# Substitutions in a minibinder against N-acetylmuramoyl-L-alanine amidase

The target is an N-acetylmuramoyl-L-alanine amidase from Succinivibrionaceae.

Target sequence: MANSPLVSYTKLSPNHSGKRTHTIDRITPHAVVGQLSVERICDCFKDRSRQASCNYAIGADGRIGLCVDEQNRSWCSSSRDNDQRAVTIECASDLTEPYTMKPEVYAAMVDLCVDICRRNGKKRLLWIADRDKALIYEVKSDEMLLTVHRWFARKSCPGNWLFGKLGDLAQEVNSRLGE

Starting binder sequence: DEKEELKKLMKILEKVHESIKKYNSPKQVQKFKRQRKNMEKNPKLTPKKLLQFLEDVAIEYLP

Folding the sequences together gives this model.
Amino acid sequence: MANSPLVSYTKLSPNHSGKRTHTIDRITPHAVVGQLSVERICDCFKDRSRQASCNYAIGADGRIGLCVDEQNRSWCSSSRDNDQRAVTIECASDLTEPYTMKPEVYAAMVDLCVDICRRNGKKRLLWIADRDKALIYEVKSDEMLLTVHRWFARKSCPGNWLFGKLGDLAQEVNSRLGE
Amino acid sequence: DEKEELKKLMKILEKVHESIKKYNSPKQVQKFKRQRKNMEKNPKLTPKKLLQFLEDVAIEYLP
């Protein structure tokens, strides 16, 4: 599959596992912790010693970058199983909890999620706020599941601001998918 | 003004410092403390330079 046409900046990271072993059926948005440009976010992943990456980045002005081809597994969520299934997105945020994101970043995240779902044949984006229920849910062939980093590691990511908005994010994406 | 902006950024630095302590090994925390001390020695520290420092240490220690 191709990458999103919404991408306006590309700097590919060596930190990936190549072609996925599972169909894409998850999206995992992350807070990068800092109101960084898309170029600075992608630079975080340029060296192999970092041992981390994401598929897409969203800079503080809402521009979207590509760090790992969508067809390839990134190293983003501290879970091999999640990274094999998820398109991962690193988004500019405030430096401190609740890691608030600018309106341009949130709008770009909605646009990008709509595009990812459409290109992967998904008709619904799901938010299940309870970790245990979300991770045992059998994702249907036309469904995309939101997951978050804190479910897989001792971290606050994506921060309380975005975590509290994921239901609204899913609703906005689903409204646009039904158009 | 610049003095007020520096005060606001120093409050953010204290919160970032606590997050670094929470999520990093003692060796990494000591490295951060040396970086912070060196930054604080700058007699011409501006809000732009302090913000750059904050972004740099968040990249190194928090993602």
């Amino acid at each position: 599959m191709a990458n999103s046409p919404l991408v306006s900046y590309t700097k590919l990271s060596p930190n990936h596992s190549g072609k996925r072993t599972h169909t894409i059926d998850r999206i995992t948005p992350h807070a990068v912790v800092g109101q960084l440009s898309v170029e600075r976010i992608c630079d975080c992943f340029k060296d192999r010693s970092r041992q981390a990456s994401c598929n897409y980045a969203i800079g503080a002005d809402g521009r979207i970058g590509l760090c790992v081809d969508e067809q390839n597994r990134s190293w983003c969520s501290s879970s091999r199983d999640n990274d094999q299934r998820a398109v991962t997105i690193e988004c500019a945020s405030d430096l401190t909890e609740p890691y608030t994101m600018k309106p341009e970043v949130y709008a770009a995240m909605v646009d990008l999620c709509v595009d990812i779902c459409r290109r992967n044949g998904k008709k619904r984006l799901l938010w299940i706020a309870d970790r245990d229920k979300a991770l045992i849910y059998e994702v249907k062939s036309d469904e995309m599941l939101l997951t978050v980093h804190r479910w897989f590691a001792r971290k606050s990511c994506p921060g309380n601001w975005l975590f509290g908005k994921l239901g609204d994010l899913a609703q906005e994406v689903n409204s646009r998918l039904g158009e | 003004d610049e003095k007020e902006e520096l005060k606001k950024l120093m409050k953010i630095l204290e919160k970032v410092h606590e997050s670094i302590k929470k999520y990093n090994s003692p060796k990494q925390v000591q490295k951060f403390k040396r970086q912070r001390k060196n930054m604080e020695k700058n007699p011409k520290l501006t809000p732009k330079k302090l913000l750059q420092f904050l972004e740099d240490v968040a990249i190194e220690y928090l993602p």

All structures and binding outcomes here are computed predictions, not measurements.

## Ile12 to Asn

On this prediction, changing binder Ile12 to Asn would weaken binding, so the starting design stands. Ile12, in the first helix, rests against target Leu95, whereas the variant cannot be placed confidently. A polar amide is probably a poor partner for that leucine.

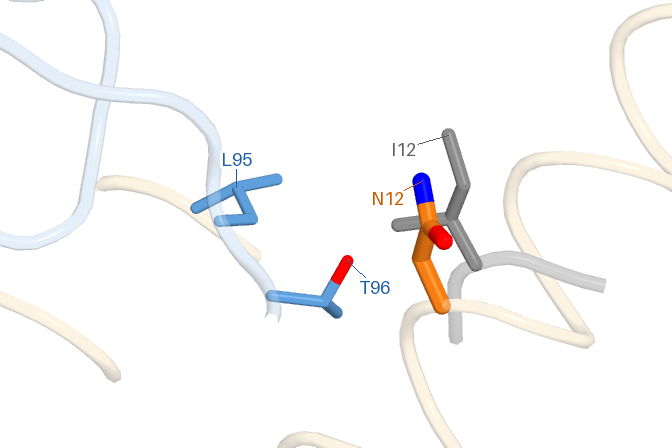
Ile12 to Asn beside target Leu95 and Thr96, with the old side chain gray, the new one orange and target residues blue. Only one of the repeated predictions is pictured each time, with dashes for its possible hydrogen bonds; a bond that most other predictions lack is treated as absent in the text.

## Ala58 to Lys

For the Ala58 to Lys variant, the result is a large loss in predicted binding, and alanine stays. Ala58, in the third helix, lies against target Val33. No reliable binding geometry emerges with lysine, suggesting too little room for a long, charged side chain.

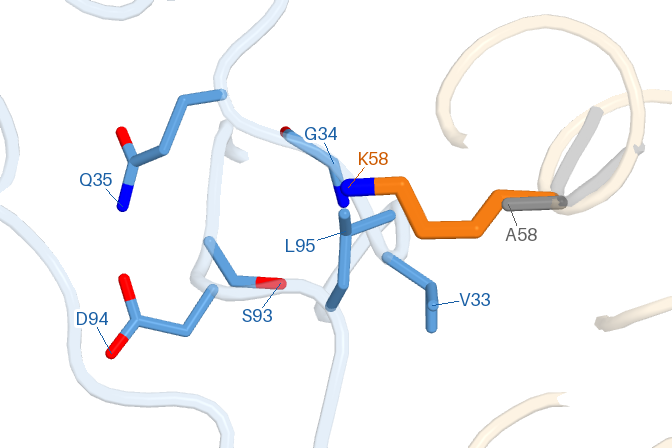
Ala58 to Lys, overlaid on the earlier design's pose, near target Val33, Gly34, Asp94 and Leu95.

## Ile12 to Tyr

For Ile12 to Tyr, the model expects binding to fall sharply, and the substitution is dropped. Packing against target Leu95 gives way to an uncertain placement. Although tyrosine offers nonpolar surface, its ring may be too bulky here.

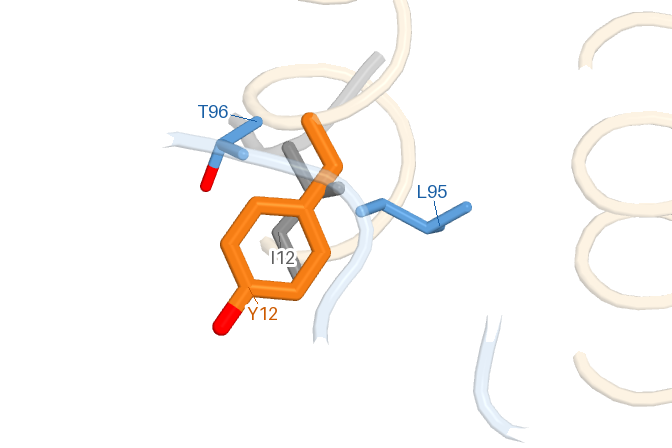
Ile12 to Tyr beside target Leu95 and Thr96.

## Glu40 to Lys

Glu40 to Lys in the binder produces predicted binding about equal to that of the best design so far, and is not kept. Neither residue at this second-helix position touches the target consistently, which probably explains why reversing the charge matters little.

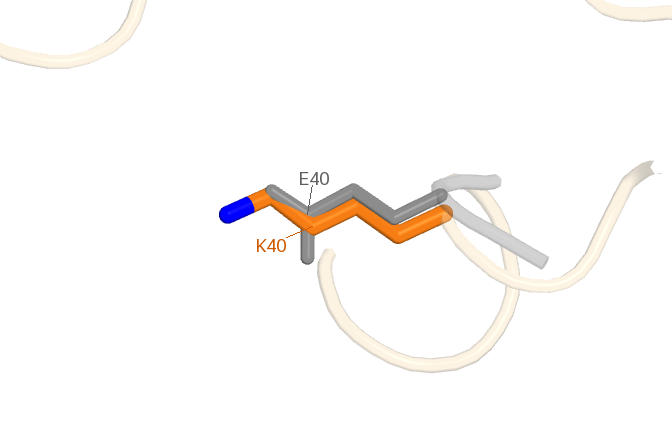
Glu40 to Lys, with no target residue close enough to draw.

## Ile12 to Val

The Ile12 to Val variant is predicted to associate about as readily as the best design so far, which remains the starting sequence. Valine preserves the contact with target Leu95. Unlike asparagine and tyrosine, it shares isoleucine's branched aliphatic character, which appears sufficient.

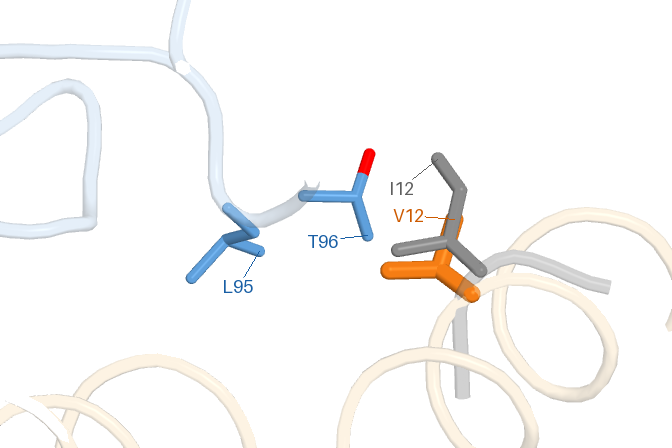
Ile12 to Val beside target Leu95 and Thr96.

## Leu54 to Val and Ile59 to Thr

On this prediction, Leu54 to Val together with Ile59 to Thr would make binding much stronger, and both are carried forward. In the third helix, Val54 meets target Leu95 as leucine did. Thr59 retains the packing against target Leu36 and the backbone hydrogen bond to target Arg50, but touches target Val32 in place of Cys44. Smaller side chains may let the helix settle more comfortably, although neither substitution can be credited alone.

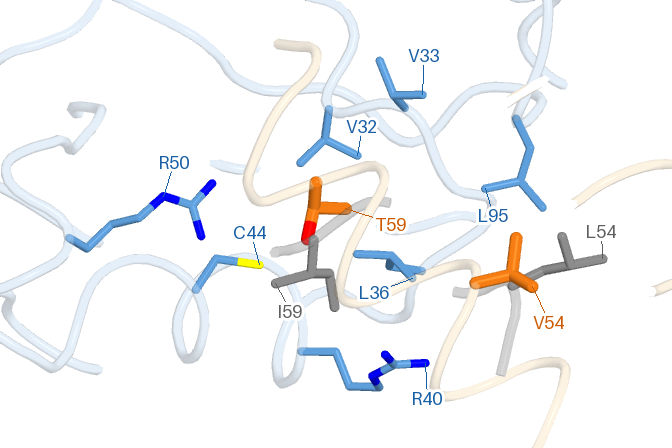
Leu54 to Val and Ile59 to Thr among target Val32, Leu36, Cys44, Arg50 and Leu95.

## Glu55 to Ile

Modelled binding of the Glu55 to Ile variant shows a loss relative to the best design so far, so glutamate stays. Glu55, in the third helix, lies against target Leu36, Arg40 and Leu95 and forms a salt bridge with the arginine. Isoleucine keeps only the Leu95 contact, while binder Val54 and Thr59 part from target Leu95 and Val32, respectively. Added hydrophobicity apparently cannot replace glutamate's reach and charge.

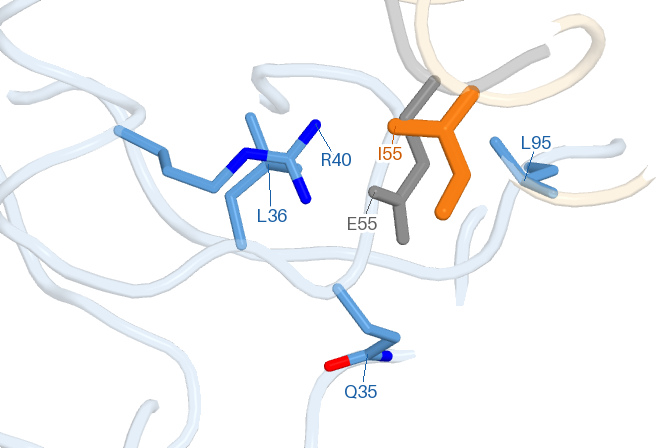
Glu55 to Ile near target Gln35, Leu36, Arg40 and Leu95.

## Glu60 to Tyr

For Glu60 to Tyr, the model expects binding to rise, and this variant becomes the best design so far. Glu60, in the third helix, only grazes target Arg50, whereas tyrosine packs against it, plausibly because an aromatic ring offers arginine a broad surface. Elsewhere, binder Pro63 gains contact with target Val33, and binder Thr59 loses contact with target Val32.

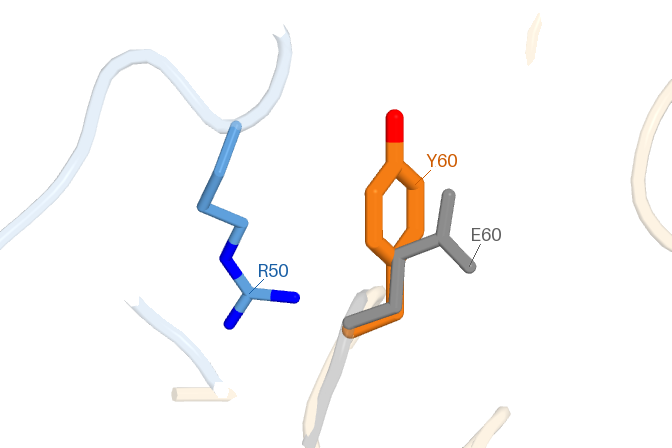
Glu60 to Tyr beside target Arg50.

## Thr59 to Leu

Compared with the best design so far, Thr59 to Leu produces looser predicted binding and is discarded. Leucine keeps the contacts with target Leu36 and Arg50 and reaches target Cys44, as the original isoleucine did, but binder Pro63 leaves target Val33. Extra bulk here may shift the binder's C-terminal end.

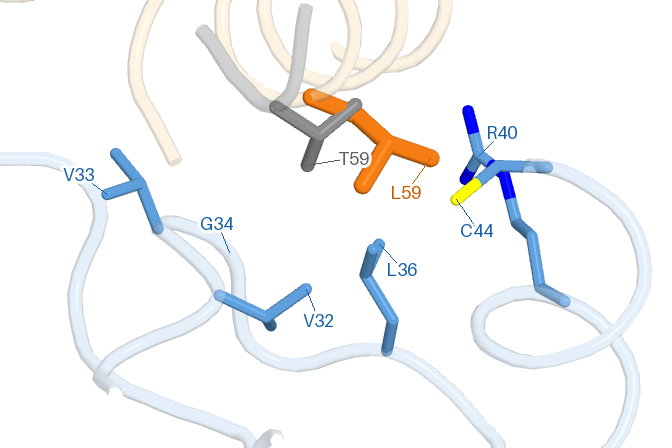
Thr59 to Leu near target Val32, Val33, Leu36 and Cys44.

## Ala58 to Ile and Thr59 to Ile

The variant combining Ala58 to Ile and Thr59 to Ile is predicted to associate far less readily than the best design so far, and neither substitution is kept. Beforehand, Ala58 lightly touches target Val33 and Leu95, and Thr59 engages target Leu36 and Arg50. Afterwards, the binder has no dependable placement. Crowding is plausible, but this trial does not separate the two positions.

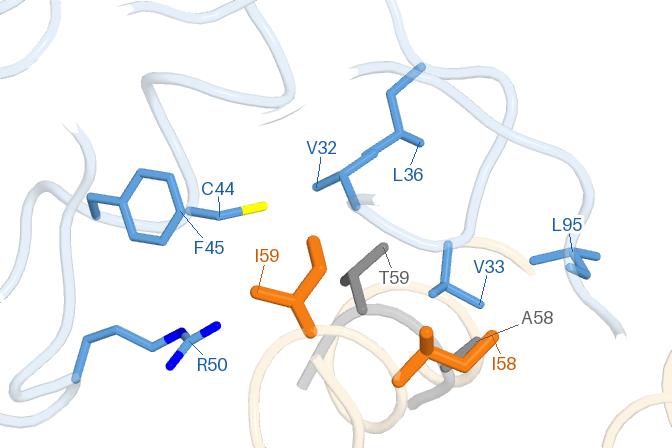
Ala58 to Ile and Thr59 to Ile near target Val33, Leu36, Cys44, Arg50 and Leu95.

## Tyr23 to Gln

On this prediction, Tyr23 to Gln would strengthen binding, and it is carried forward. At the end of the first helix, tyrosine lies against target Arg154, Lys155 and Ser156. Glutamine still meets the latter two and adds hydrogen bonds to the backbone and side chain of Ser156. Backbone hydrogen bonds also appear from binder Asn24, Tyr60 and Tyr61 to target Arg154, Arg50 and Lys155, respectively. A flexible amide seems to suit this polar loop better than a large ring.

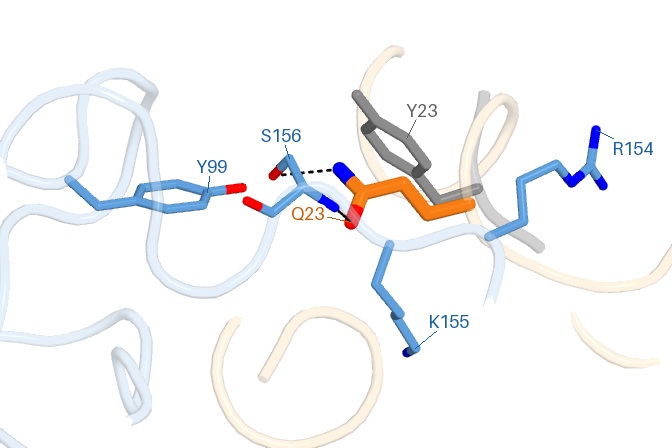
Tyr23 to Gln near target Tyr99, Arg154, Lys155 and Ser156.

## Tyr60 to Glu

Computed binding of the Tyr60 to Glu variant is roughly level with the best design so far, and tyrosine is retained. Glutamate gives up the packing and backbone hydrogen bond with target Arg50, only brushing it. Binder Ala58 gains packing against target Val33, while binder Thr59 loses a hydrogen bond to that residue's backbone. Tyrosine's earlier advantage may depend on context, since Gln23 is now present.

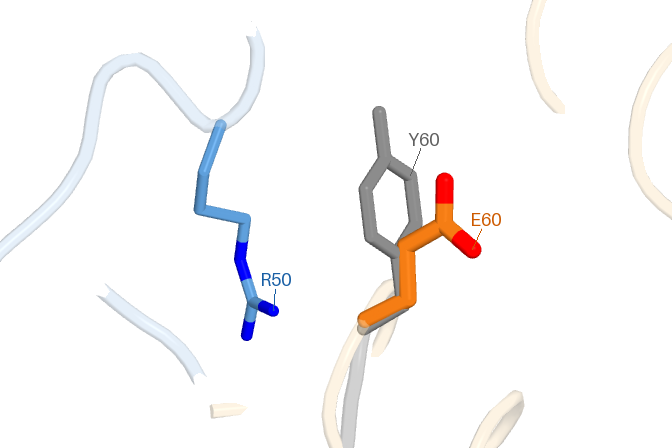
Tyr60 to Glu beside target Arg50.

## Ile12 to Asn and Leu62 to Gln

For Ile12 to Asn with Leu62 to Gln, the model expects binding to fall steeply, and both are rejected. Asn12 loses the packing against target Leu95 and only skims target Thr96. In the binder's terminal loop, Gln62 keeps leucine's contact with target Val33 and adds a hydrogen bond to target Tyr99. Asn12 was unfavorable alone and probably contributes, but the effect of Gln62 is not isolated.

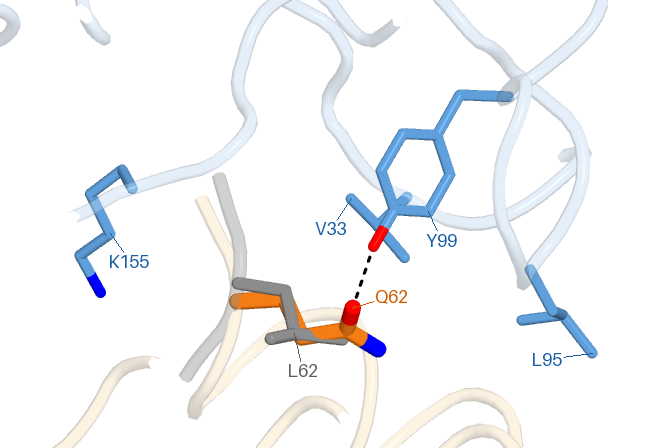
Leu62 to Gln near target Val33, Leu95, Tyr99 and Lys155.

## Leu62 to Asp

Leu62 to Asp produces looser predicted binding than the best design so far, so leucine stays. Both residues touch target Val33, so the contacts alone do not explain the loss. One possibility is the cost of stripping water from a carboxylate beside a nonpolar side chain.

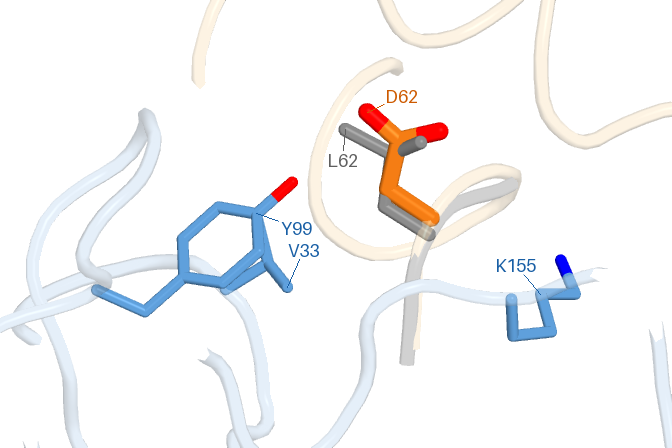
Leu62 to Asp near target Val33, Tyr99 and Lys155.

## Ala58 to Ile

The Ala58 to Ile variant is expected to associate much less readily than the best design so far, and is set aside. Alanine's light contact with target Val33 and Leu95 gives way to a complex that cannot be modelled confidently. Isoleucine is thus damaging without any change at position 59. Together with the lysine result, this points to a size limit.

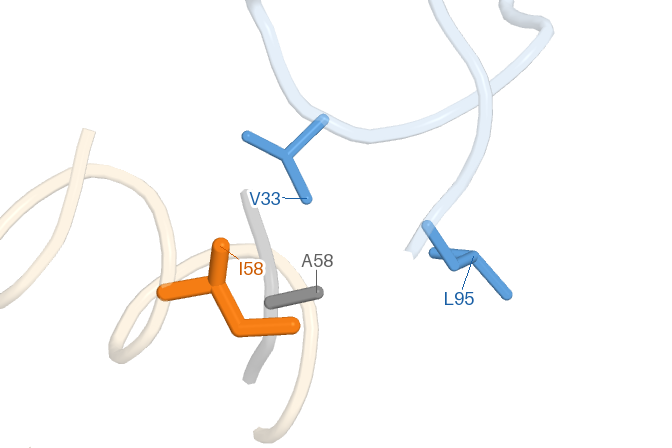
Ala58 to Ile beside target Val33 and Leu95.

## Tyr61 to Ile

On this prediction, Tyr61 to Ile would make binding far weaker, and it is not adopted. Both residues, at the end of the third helix, make a backbone hydrogen bond to target Lys155, leaving the loss unexplained by contacts. Tyrosine might instead support the binder's own fold.

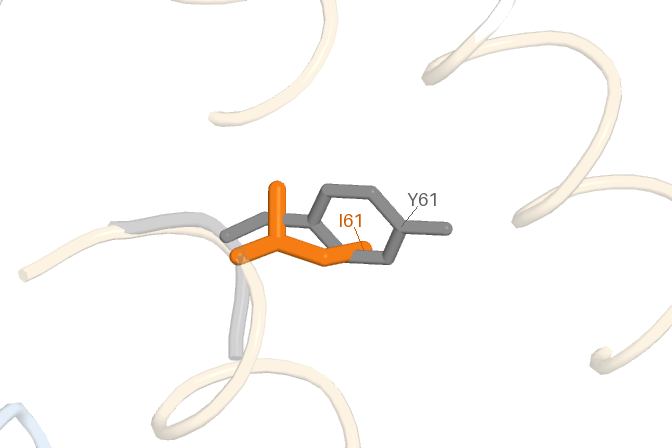
Tyr61 to Ile, with no target residue close enough to draw.

## The final design

The best design overall carries Tyr23 to Gln, Leu54 to Val, Ile59 to Thr and Glu60 to Tyr. It is predicted to bind far better than the starting design, with a confidently modelled interface.

Final binder sequence: DEKEELKKLMKILEKVHESIKKQNSPKQVQKFKRQRKNMEKNPKLTPKKLLQFVEDVATYYLP

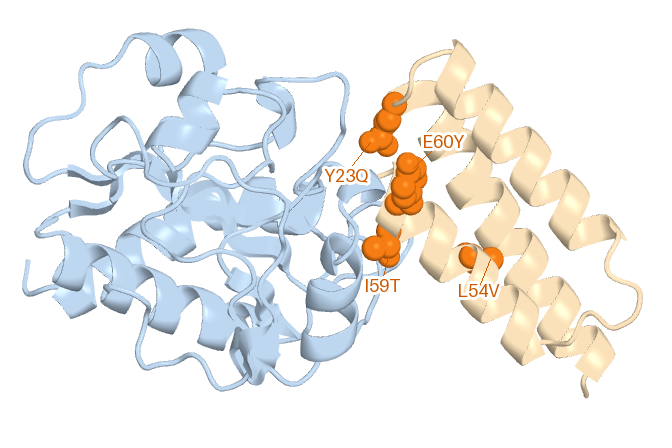
The final complex, with the target pale blue, the binder pale orange and side chains that differ from the start as orange spheres.

The predictions favor a binder whose third helix and tail fit closely against target Val33, Leu36 and Leu95. That means alanine at binder position 58, the compact pairing of Val54 and Thr59, and a nonpolar residue such as leucine at 62. From the first helix, isoleucine or valine at 12 also covers target Leu95.

Around this patch, they favor glutamate at binder position 55 to pair with target Arg40, and glutamine at 23 to hydrogen bond with target Ser156. Tyrosine is preferred over isoleucine at binder position 61, while its benefit at 60 appears conditional. The changes to avoid, on these predictions, are larger side chains at 58, leucine at 59, asparagine or tyrosine at 12, aspartate at 62, and loss of the salt bridge at 55.